# Side-chain changes in a minibinder against an Alteromonas HPt domain protein

The starting design is a helical minibinder of 72 residues, modelled against an HPt domain-containing protein from Alteromonas.

Target sequence: MSDDVLANAEPSELSAKPEKEPNQRLNALSDEYWQKDDAIERIMGDKALFTRVCDLYSQNAPEKFKLLEKAVEGQDFTQVQVLSLKLKGMSADIGAVQLQKEFEALWELSKVADWVKVKAQLPSIGDDLNTFLELLEVA

Starting design: MSIKEIIKKIKKLLKEDEDDDDSDLFIAILFEHYEKRLEKGEPDSESTQRFFEFLLERAQERKEEVRAAIKQ

The two are predicted to dock like this:
Amino acid sequence: MSDDVLANAEPSELSAKPEKEPNQRLNALSDEYWQKDDAIERIMGDKALFTRVCDLYSQNAPEKFKLLEKAVEGQDFTQVQVLSLKLKGMSADIGAVQLQKEFEALWELSKVADWVKVKAQLPSIGDDLNTFLELLEVA
Amino acid sequence: MSIKEIIKKIKKLLKEDEDDDDSDLFIAILFEHYEKRLEKGEPDSESTQRFFEFLLERAQERKEEVRAAIKQ
Repeated sequence: MSDDVLANAEPSELSAKPEKEPNQRLNALSDEYWQKDDAIERIMGDKALFTRVCDLYSQNAPEKFKLLEKAVEGQDFTQVQVLSLKLKGMSADIGAVQLQKEFEALWELSKVADWVKVKAQLPSIGDDLNTFLELLEVA
Repeated sequence: MSIKEIIKKIKKLLKEDEDDDDSDLFIAILFEHYEKRLEKGEPDSESTQRFFEFLLERAQERKEEVRAAIKQ
């Protein structure tokens, strides 16, 4: 399997998102979207470690999402599946249940090679990721 | 299974993924953090053992999911 097909993809078109009011996204970060207390409980109530894990999410999820966008542009379904599963797991570990569900849906679509729907979902997932990252920053 | 055996298995799984898509940044960070606490003499409590059991199960599950995806 060759990865020299570096899609010099301009993932910006897939990651472009409509401008939205930040207050609307803040409402979407309720308990239905971020089960923070459950995630802290899973690491024995260690809030300081949870903060560190969230910082690592902020440092690493954007790069993995960029790799996911590149894989979609290159129609590399194996990498789309792998990266979707990894982002799903990372999101689950910190209780980001909205992102977890979105990456799971992307993984399901990639299993059936539905390029149209996979590409269509990327911009909104990117929006939700950026909004969640902003929430993590204000901590 | 003893916590030492669990730790050994987790280390093996994390090492095997190092070259390829290492599977789970969170598992590695959580594992390293609590392993260091045990090395500094924190007690090997029942909750610590259950936590390492959880990490092992999570690491095995995610490795299997990724392996299945690559196999397709």

The binder sits on the target through its second and third helices. On helix 2, Phe26, Ile29, Leu30 and Tyr34 cover a largely hydrophobic patch that includes the target's Ile43, Met44, Leu49, Val53 and Leu56. Helix 3 pairs Arg58 and Arg62 with the target's Asp93, then runs past its Leu85 and Gln81. Every structure, gain, loss and neutral effect described here is computed, not measured.

## 1. Leu25Pro and Phe26Gln

In helix 2, Leu25 grazes the target's Leu56 and Asn60, while Phe26 rests on its Val53 and Asp93. Under Leu25Pro and Phe26Gln, predicted binding is worse. No reliable pose emerges. Proline may disturb the helix, although the two effects cannot be separated here.

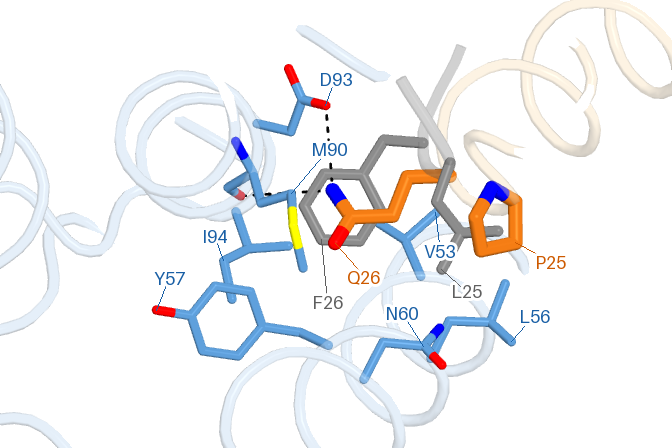
Leu25Pro and Phe26Gln near the target's Val53, Leu56 and Asp93, with old side chains gray, new ones orange and target residues blue. Each close-up shows one of several predicted models, with close polar atoms joined by dashes; only those that persist from model to model count as bonds in the text.

## 2. Phe26Gln and Glu65Pro

Phe26Gln is now paired with proline in place of Glu65, which lies against the target's Leu85. The net prediction is unchanged binding. Gln26 contacts Val53, Leu56 and Met90 and hydrogen-bonds to Asp93. Pro65 still meets Leu85, but the binder's Arg62 loses its salt bridge to Asp93, so gains and losses may cancel.

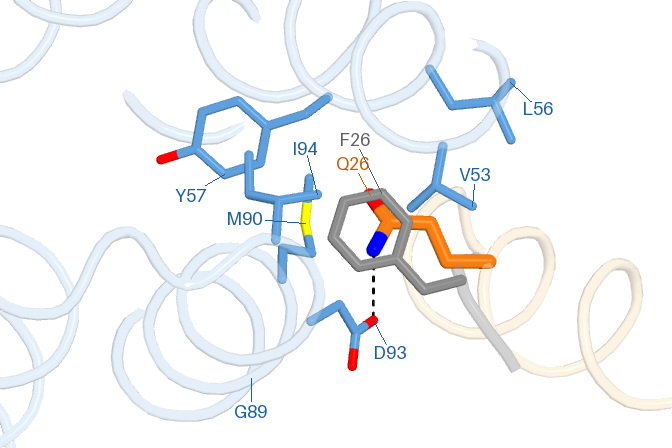
Phe26Gln among the target's Val53, Leu56, Met90 and Asp93.

## 3. Leu25Glu

Leu25 only brushes the target's Leu56 and Asn60. Upon Leu25Glu, the complex is predicted to form more readily. Glu25 settles against Leu56, while the binder's Asp21 pairs with Lys86 and its Asp22 hydrogen-bonds to Asn60. An acid probably suits this partly polar edge, and the change is carried forward.

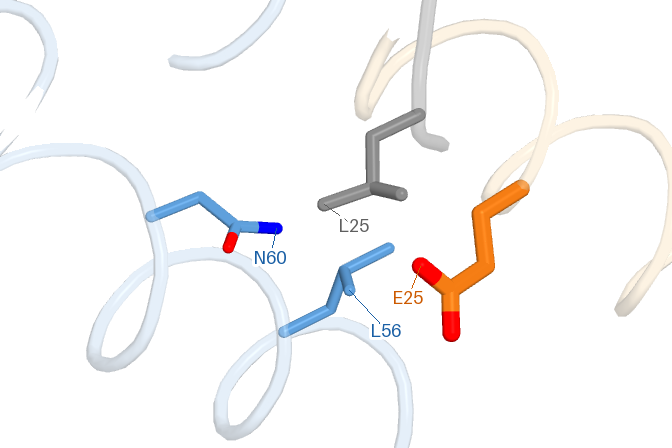
Leu25Glu beside the target's Leu56 and Asn60.

## 4. Ile29Ser and Leu30Asp

Ile29 lightly touches the target's Leu49, Arg52, Val53 and Leu56, and Leu30 lies on Ile43 and Leu49. After Ile29Ser and Leu30Asp, the binder is expected to hold on more loosely than the best design so far. Its placement becomes uncertain, plausibly because a small polar group and a charge make poor cover for a hydrophobic patch.

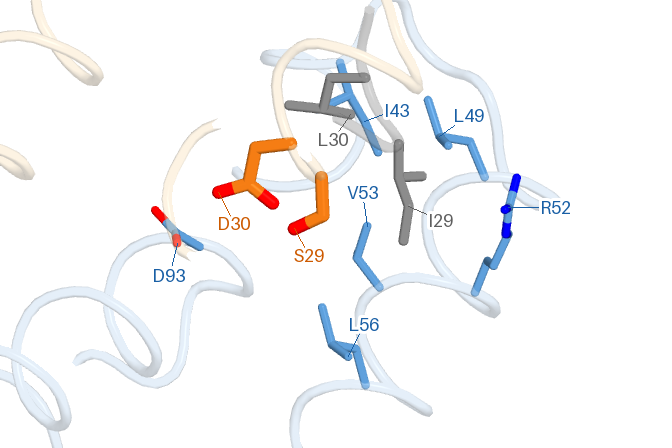
Ile29Ser and Leu30Asp laid onto the earlier pose, near the target's Ile43, Leu49 and Val53.

## 5. Ser47Lys and Val66Ile

In helix 3, Ser47 skims the target's Met44, and Val66 has no stable contact. Under Ser47Lys and Val66Ile, modelled binding is better. Lys47 remains marginal, whereas Ile66 reaches Val82, Leu85 and Lys86, and the binder's Glu25 gains a hydrogen bond to Asn60. The longer hydrophobic side chain is the likelier contributor, though it is not tested alone. Both changes are kept.

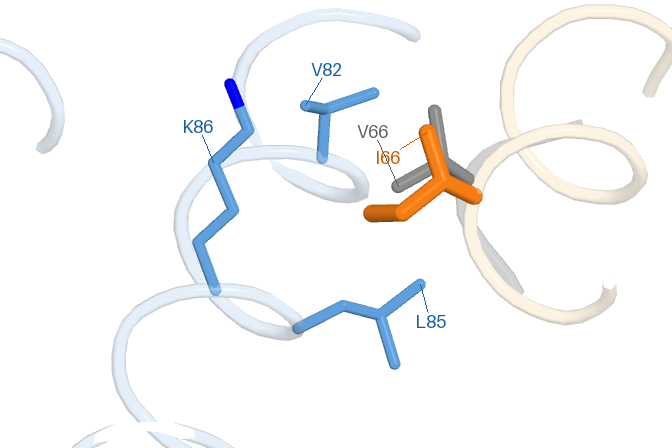
Val66Ile facing the target's Val82, Leu85 and Lys86.

## 6. Phe26Asn, Tyr34Leu and Ala69Gln

Phe26 contacts the target's Val53 and Asp93, and Ala69 its Gln81. Tyr34 covers Met44 and Leu49 and hydrogen-bonds to the Ile43 backbone. Together, the three changes give poorer predicted binding. The pose shifts: Asn26 bonds to Asp93 but leaves Val53, Leu34 retains only Met44, and Gln69 scarcely reaches Thr78 and Val82. Reduced coverage of the hydrophobic patch may be responsible.

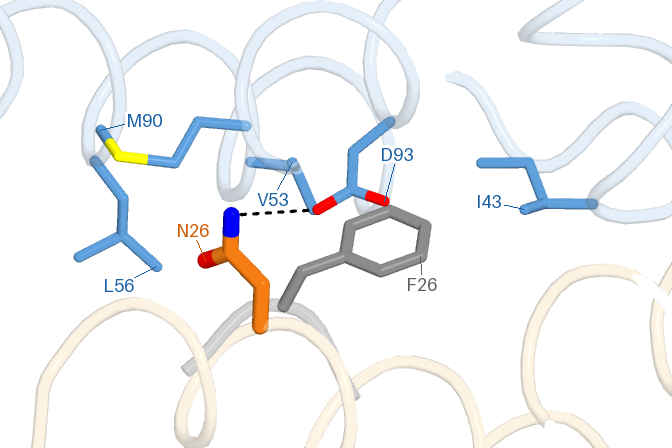
Phe26Asn near the target's Val53, Met90 and Asp93.

## 7. Glu65Lys

Glu65 rests on the target's Leu85 and now forms a salt bridge with Lys88. Upon Glu65Lys, the modelled complex forms about as readily as before. The binder shifts, and Lys65 lies against Leu85 and Trp107, close to the like charge of Lys88. New packing may offset the lost salt bridge.

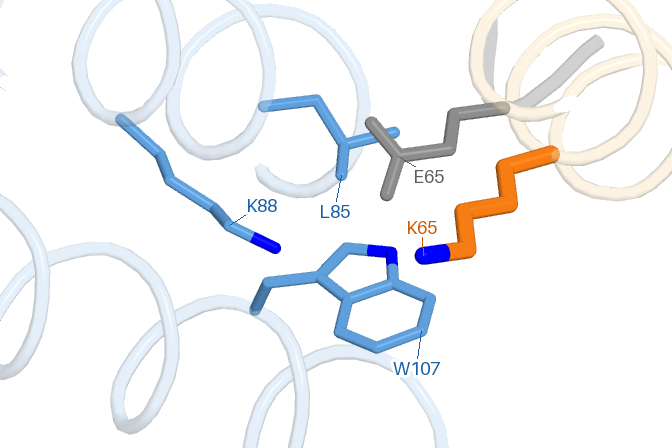
Glu65Lys with the target's Leu85, Lys88 and Trp107.

## 8. Ile70Met

Late in helix 3, Ile70 makes glancing contact with the target's Thr78 and Val82. After Ile70Met, the predicted hold is about as tight as that of the best design so far. Met70 touches the same residues just as lightly, which suggests little to choose between these hydrophobic side chains.

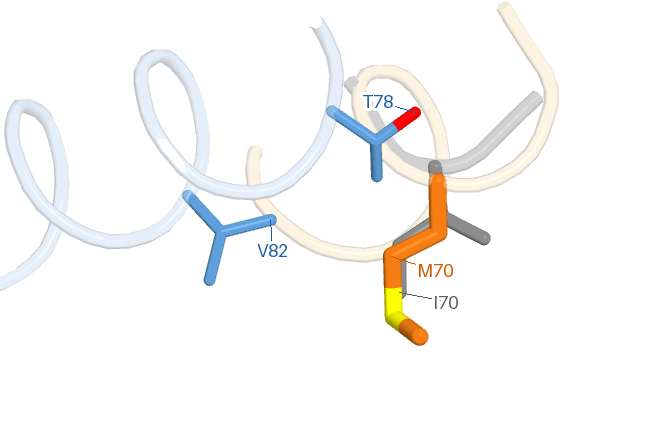
Ile70Met beside the target's Thr78 and Val82.

## 9. Asp22Glu, Tyr34Val and Glu65Leu

The loop residue Asp22 has no steady partner, Tyr34 spans the target's Ile43, Met44 and Leu49, and Glu65 meets Leu85 and Lys88. With Asp22Glu, Tyr34Val and Glu65Leu, computed binding is worse. Glu22 gains a salt bridge to Lys64 and Leu65 keeps Leu85, but Val34 hardly reaches Met44 and the binder's Arg62 leaves Gly89 and Asp93. Valine is probably too short at position 34, though the other changes may contribute.

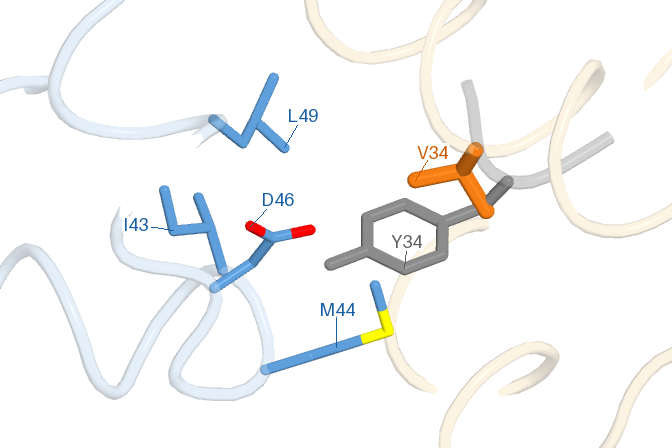
Tyr34Val near the target's Ile43, Met44 and Leu49.

## 10. Ile29Met, Lys47Tyr and Ile66Phe

Ile29 grazes the target's Leu49, Arg52 and Leu56, Lys47 grazes Met44, and Ile66 nestles against Val82, Leu85 and Lys86. The prediction for Ile29Met, Lys47Tyr and Ile66Phe is much poorer binding. No dependable pose is found. The aromatic rings may crowd the interface, but no single change can be blamed.

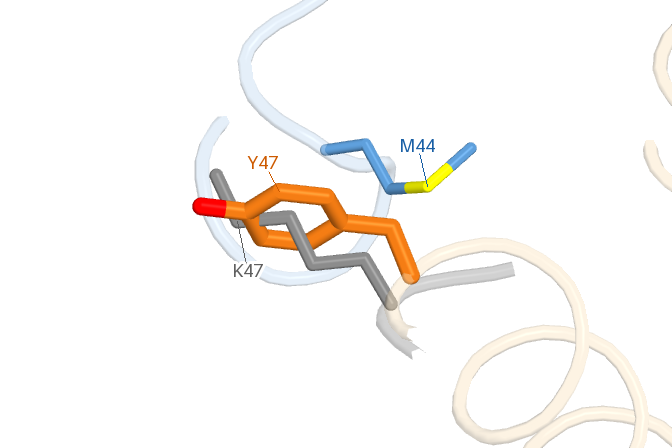
Lys47Tyr laid onto the earlier pose, beside the target's Met44.

## 11. Asp22Ile and Ile29Leu

Asp22 lacks a stable contact, and Ile29 sits loosely over the target's Leu49, Arg52 and Leu56. Upon Asp22Ile and Ile29Leu, the complex is expected to form as readily as before. Ile22 finds no partner. Leu29 lies against Arg52, Val53 and Leu56, while the binder's Glu25 leaves Leu56, so packing seems mostly redistributed.

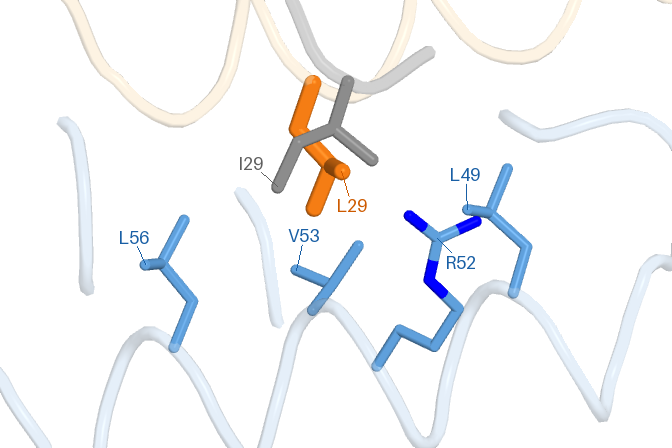
Ile29Leu over the target's Arg52, Val53 and Leu56.

## 12. Phe26Gln, Leu30Val and Phe54Arg

Phe26 lies on the target's Val53 and Asp93, Leu30 on Ile43 and Leu49, and Phe54, in helix 3, on Arg42. After Phe26Gln, Leu30Val and Phe54Arg, the binder is predicted to hold on far more tightly than the best design so far.

Gln26 fits against Val53, Leu56 and Met90 and hydrogen-bonds to both Asp93 and the Met90 backbone. Val30 preserves leucine's contacts, while Arg54 has no steady partner. Glutamine appears well matched to a site mixing hydrophobic walls with polar acceptors. However, it brought no net gain in mutants 1 and 2, each of which carried a proline, so the credit belongs to the combination. All three changes are carried forward.

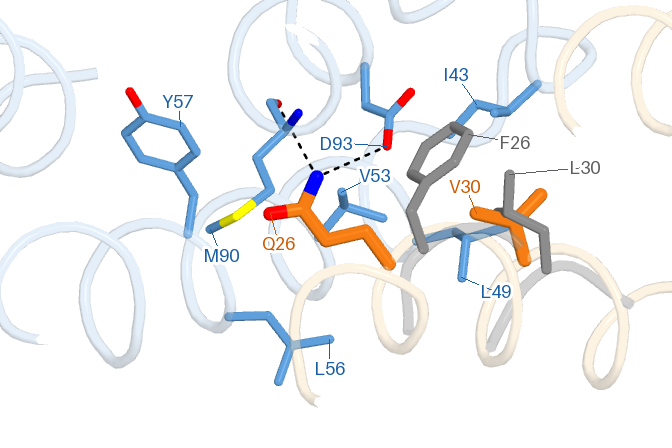
Phe26Gln and Leu30Val with the target's Ile43, Leu49, Val53, Met90 and Asp93.

## 13. Gln26Leu

Gln26 combines packing with hydrogen bonds to the target's Met90 backbone and Asp93. Under Gln26Leu, predicted binding is worse. Leu26 contacts only Asp93, and the binder's Val30 and Tyr34 loosen from Ile43. This single change suggests that the amide helps seat helix 2 in this design, since leucine's side chain cannot form hydrogen bonds.

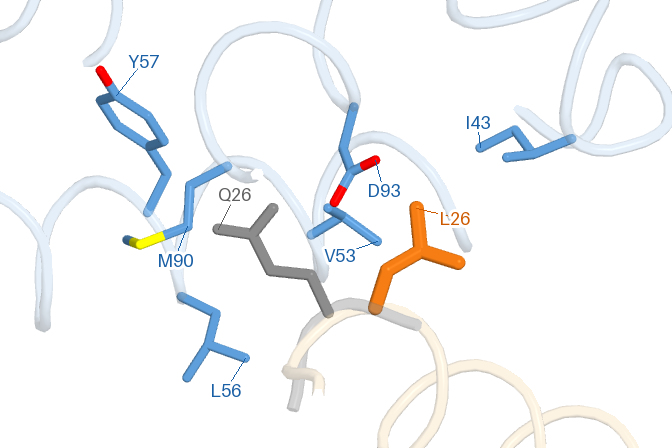
Gln26Leu near the target's Val53, Met90 and Asp93.

## 14. Gln26Leu, Tyr34Met and Lys40Ala

Gln26 again gives up its place beside the target's Met90 and Asp93. Tyr34 covers Ile43, Met44 and Leu49, and Lys40, also in helix 2, has no lasting contact. Overall, the three changes leave predicted binding unaffected. Leu26 now meets Val53, Leu56, Met90 and Asp93, Met34 retains Ile43 and Met44, and Ala40 stays unengaged. The binder's His33 gains a hydrogen bond to Arg52. Better packing may compensate for the missing amide, and tyrosine appears replaceable in this setting.

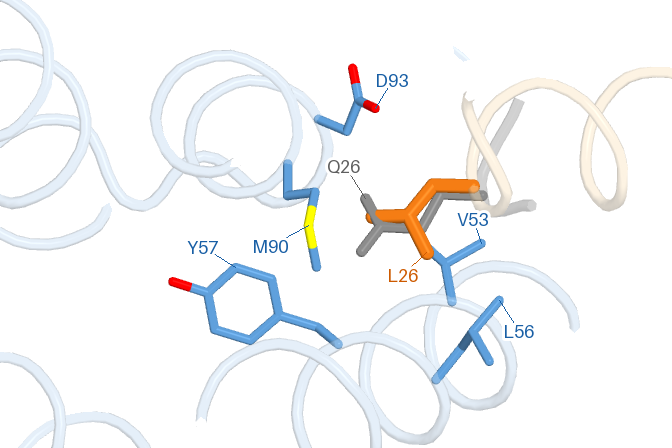
Gln26Leu among the target's Val53, Leu56, Met90 and Asp93.

## 15. Ala69Val

Ala69, late in helix 3, touches the target's Gln81. Upon Ala69Val, the computed complex forms about as readily. Val69 adds Thr78 and Val82, but the binder's Ile70 loses Val82, so one neighbour apparently takes over from the other.

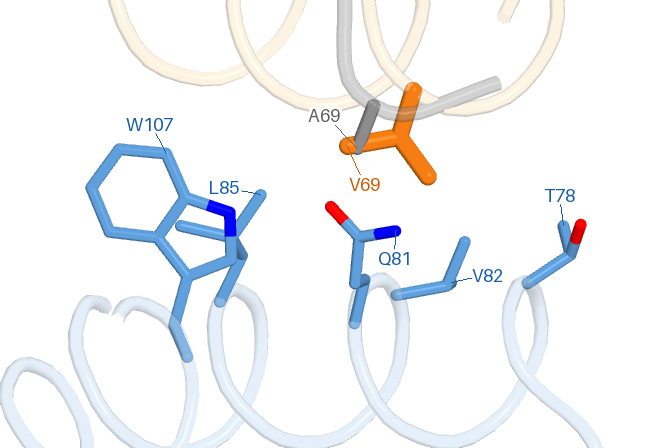
Ala69Val facing the target's Thr78, Gln81 and Val82.

## 16. Gln72Leu

The binder's last residue, Gln72, hydrogen-bonds to the target's Gln81. After Gln72Leu, the modelled hold is far looser than that of the best design so far. Leu72 lies against Phe77 instead, and the binder's Ile70 leaves Val82. The hydrogen bond may secure the end of helix 3, although these local differences do not fully explain so large a loss.

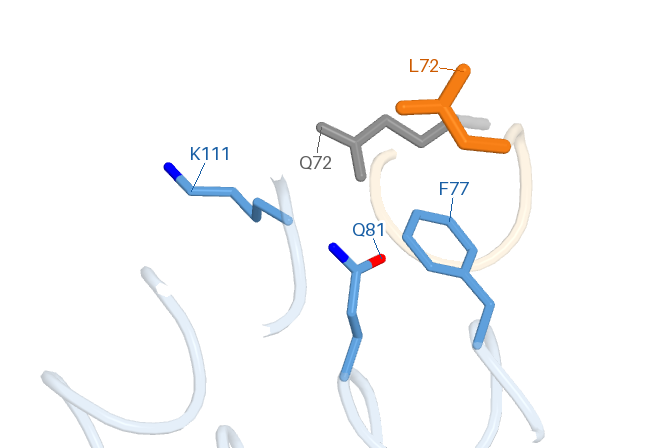
Gln72Leu near the target's Phe77 and Gln81.

## 17. Gln26Leu and Ile29Leu

Gln26 bonds to the target's Met90 backbone and Asp93, and Ile29 covers Arg52, Val53 and Leu56. Under Gln26Leu and Ile29Leu, predicted binding is far worse. Both leucines miss Leu56, Leu26 also misses Met90, and the binder's Val30 leaves Ile43. Unlike in mutant 14, packing does not seem to make up for the lost amide, even though Ile29Leu was tolerated alongside Phe26 in mutant 11.

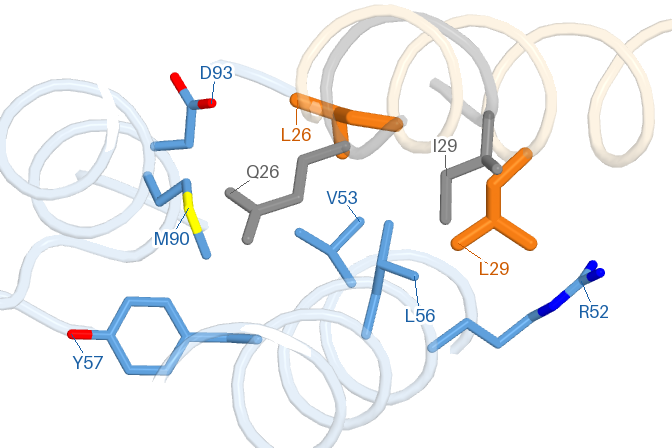
Gln26Leu and Ile29Leu with the target's Arg52, Val53, Leu56 and Asp93.

## 18. Ser23Phe, Glu65Ala and Lys71Asn

The loop residue Ser23 tucks against the target's Lys86 and Met90, Glu65 meets Leu85 and Lys88, and Lys71 has no regular partner. The outcome of Ser23Phe, Glu65Ala and Lys71Asn is much poorer predicted binding. The pose shifts, Phe23 and Asn71 make no steady contact, and Ala65 only skims Leu85 and Trp107. Since Glu65Lys was tolerated, poor fit at position 23 or lost packing at 65 is a likelier cause than the missing salt bridge.

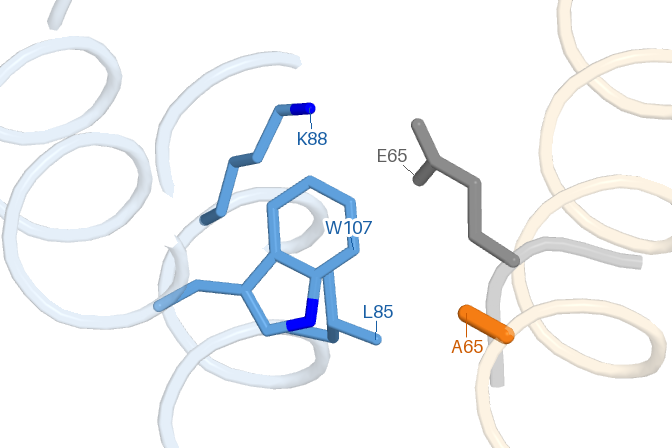
Glu65Ala beside the target's Leu85, Lys88 and Trp107.

## What the predictions favor

The best design overall is mutant 12, which carries Leu25Glu, Phe26Gln, Leu30Val, Ser47Lys, Phe54Arg and Val66Ile. It is predicted to bind far better than the starting design, through a confidently modelled interface.

Final design: MSIKEIIKKIKKLLKEDEDDDDSDEQIAIVFEHYEKRLEKGEPDSEKTQRFFERLLERAQERKEEIRAAIKQ

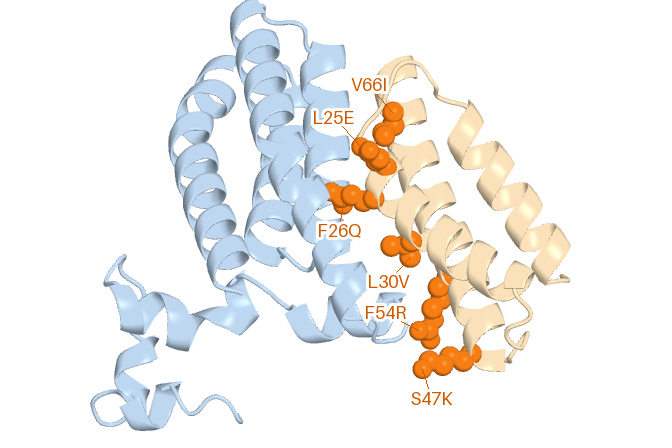
The final complex, with the target pale blue, the binder pale orange and side chains that differ from the start as orange spheres.

The predictions favor hydrophobic cover for the target's Ile43, Met44, Leu49, Val53 and Leu56, supplied by the binder's Ile29, Val30, Phe51 and a long side chain such as tyrosine at 34. Position 26 is best served by glutamine, which packs while bonding to Met90 and Asp93. Position 25 prefers glutamate to leucine, and neighbouring loop acids meet the target's Lys64 and Lys86.

Along helix 3, the favored arrangement keeps Arg58 and Arg62, themselves never varied, beside the target's Asp93. It places isoleucine at 66 against Val82 and Leu85, and glutamine at 72 beside Gln81. Position 65 accepts either charge in a side chain that reaches Leu85, while modest hydrophobic changes at 69 and 70 make little difference.

The clearest changes to avoid are leucine at 72 and, in most settings, at 26. Evidence from combined changes also argues against proline at 25, polar residues at 29 and 30, shortened side chains at 34, and aromatic rings at 23, 47 or 66.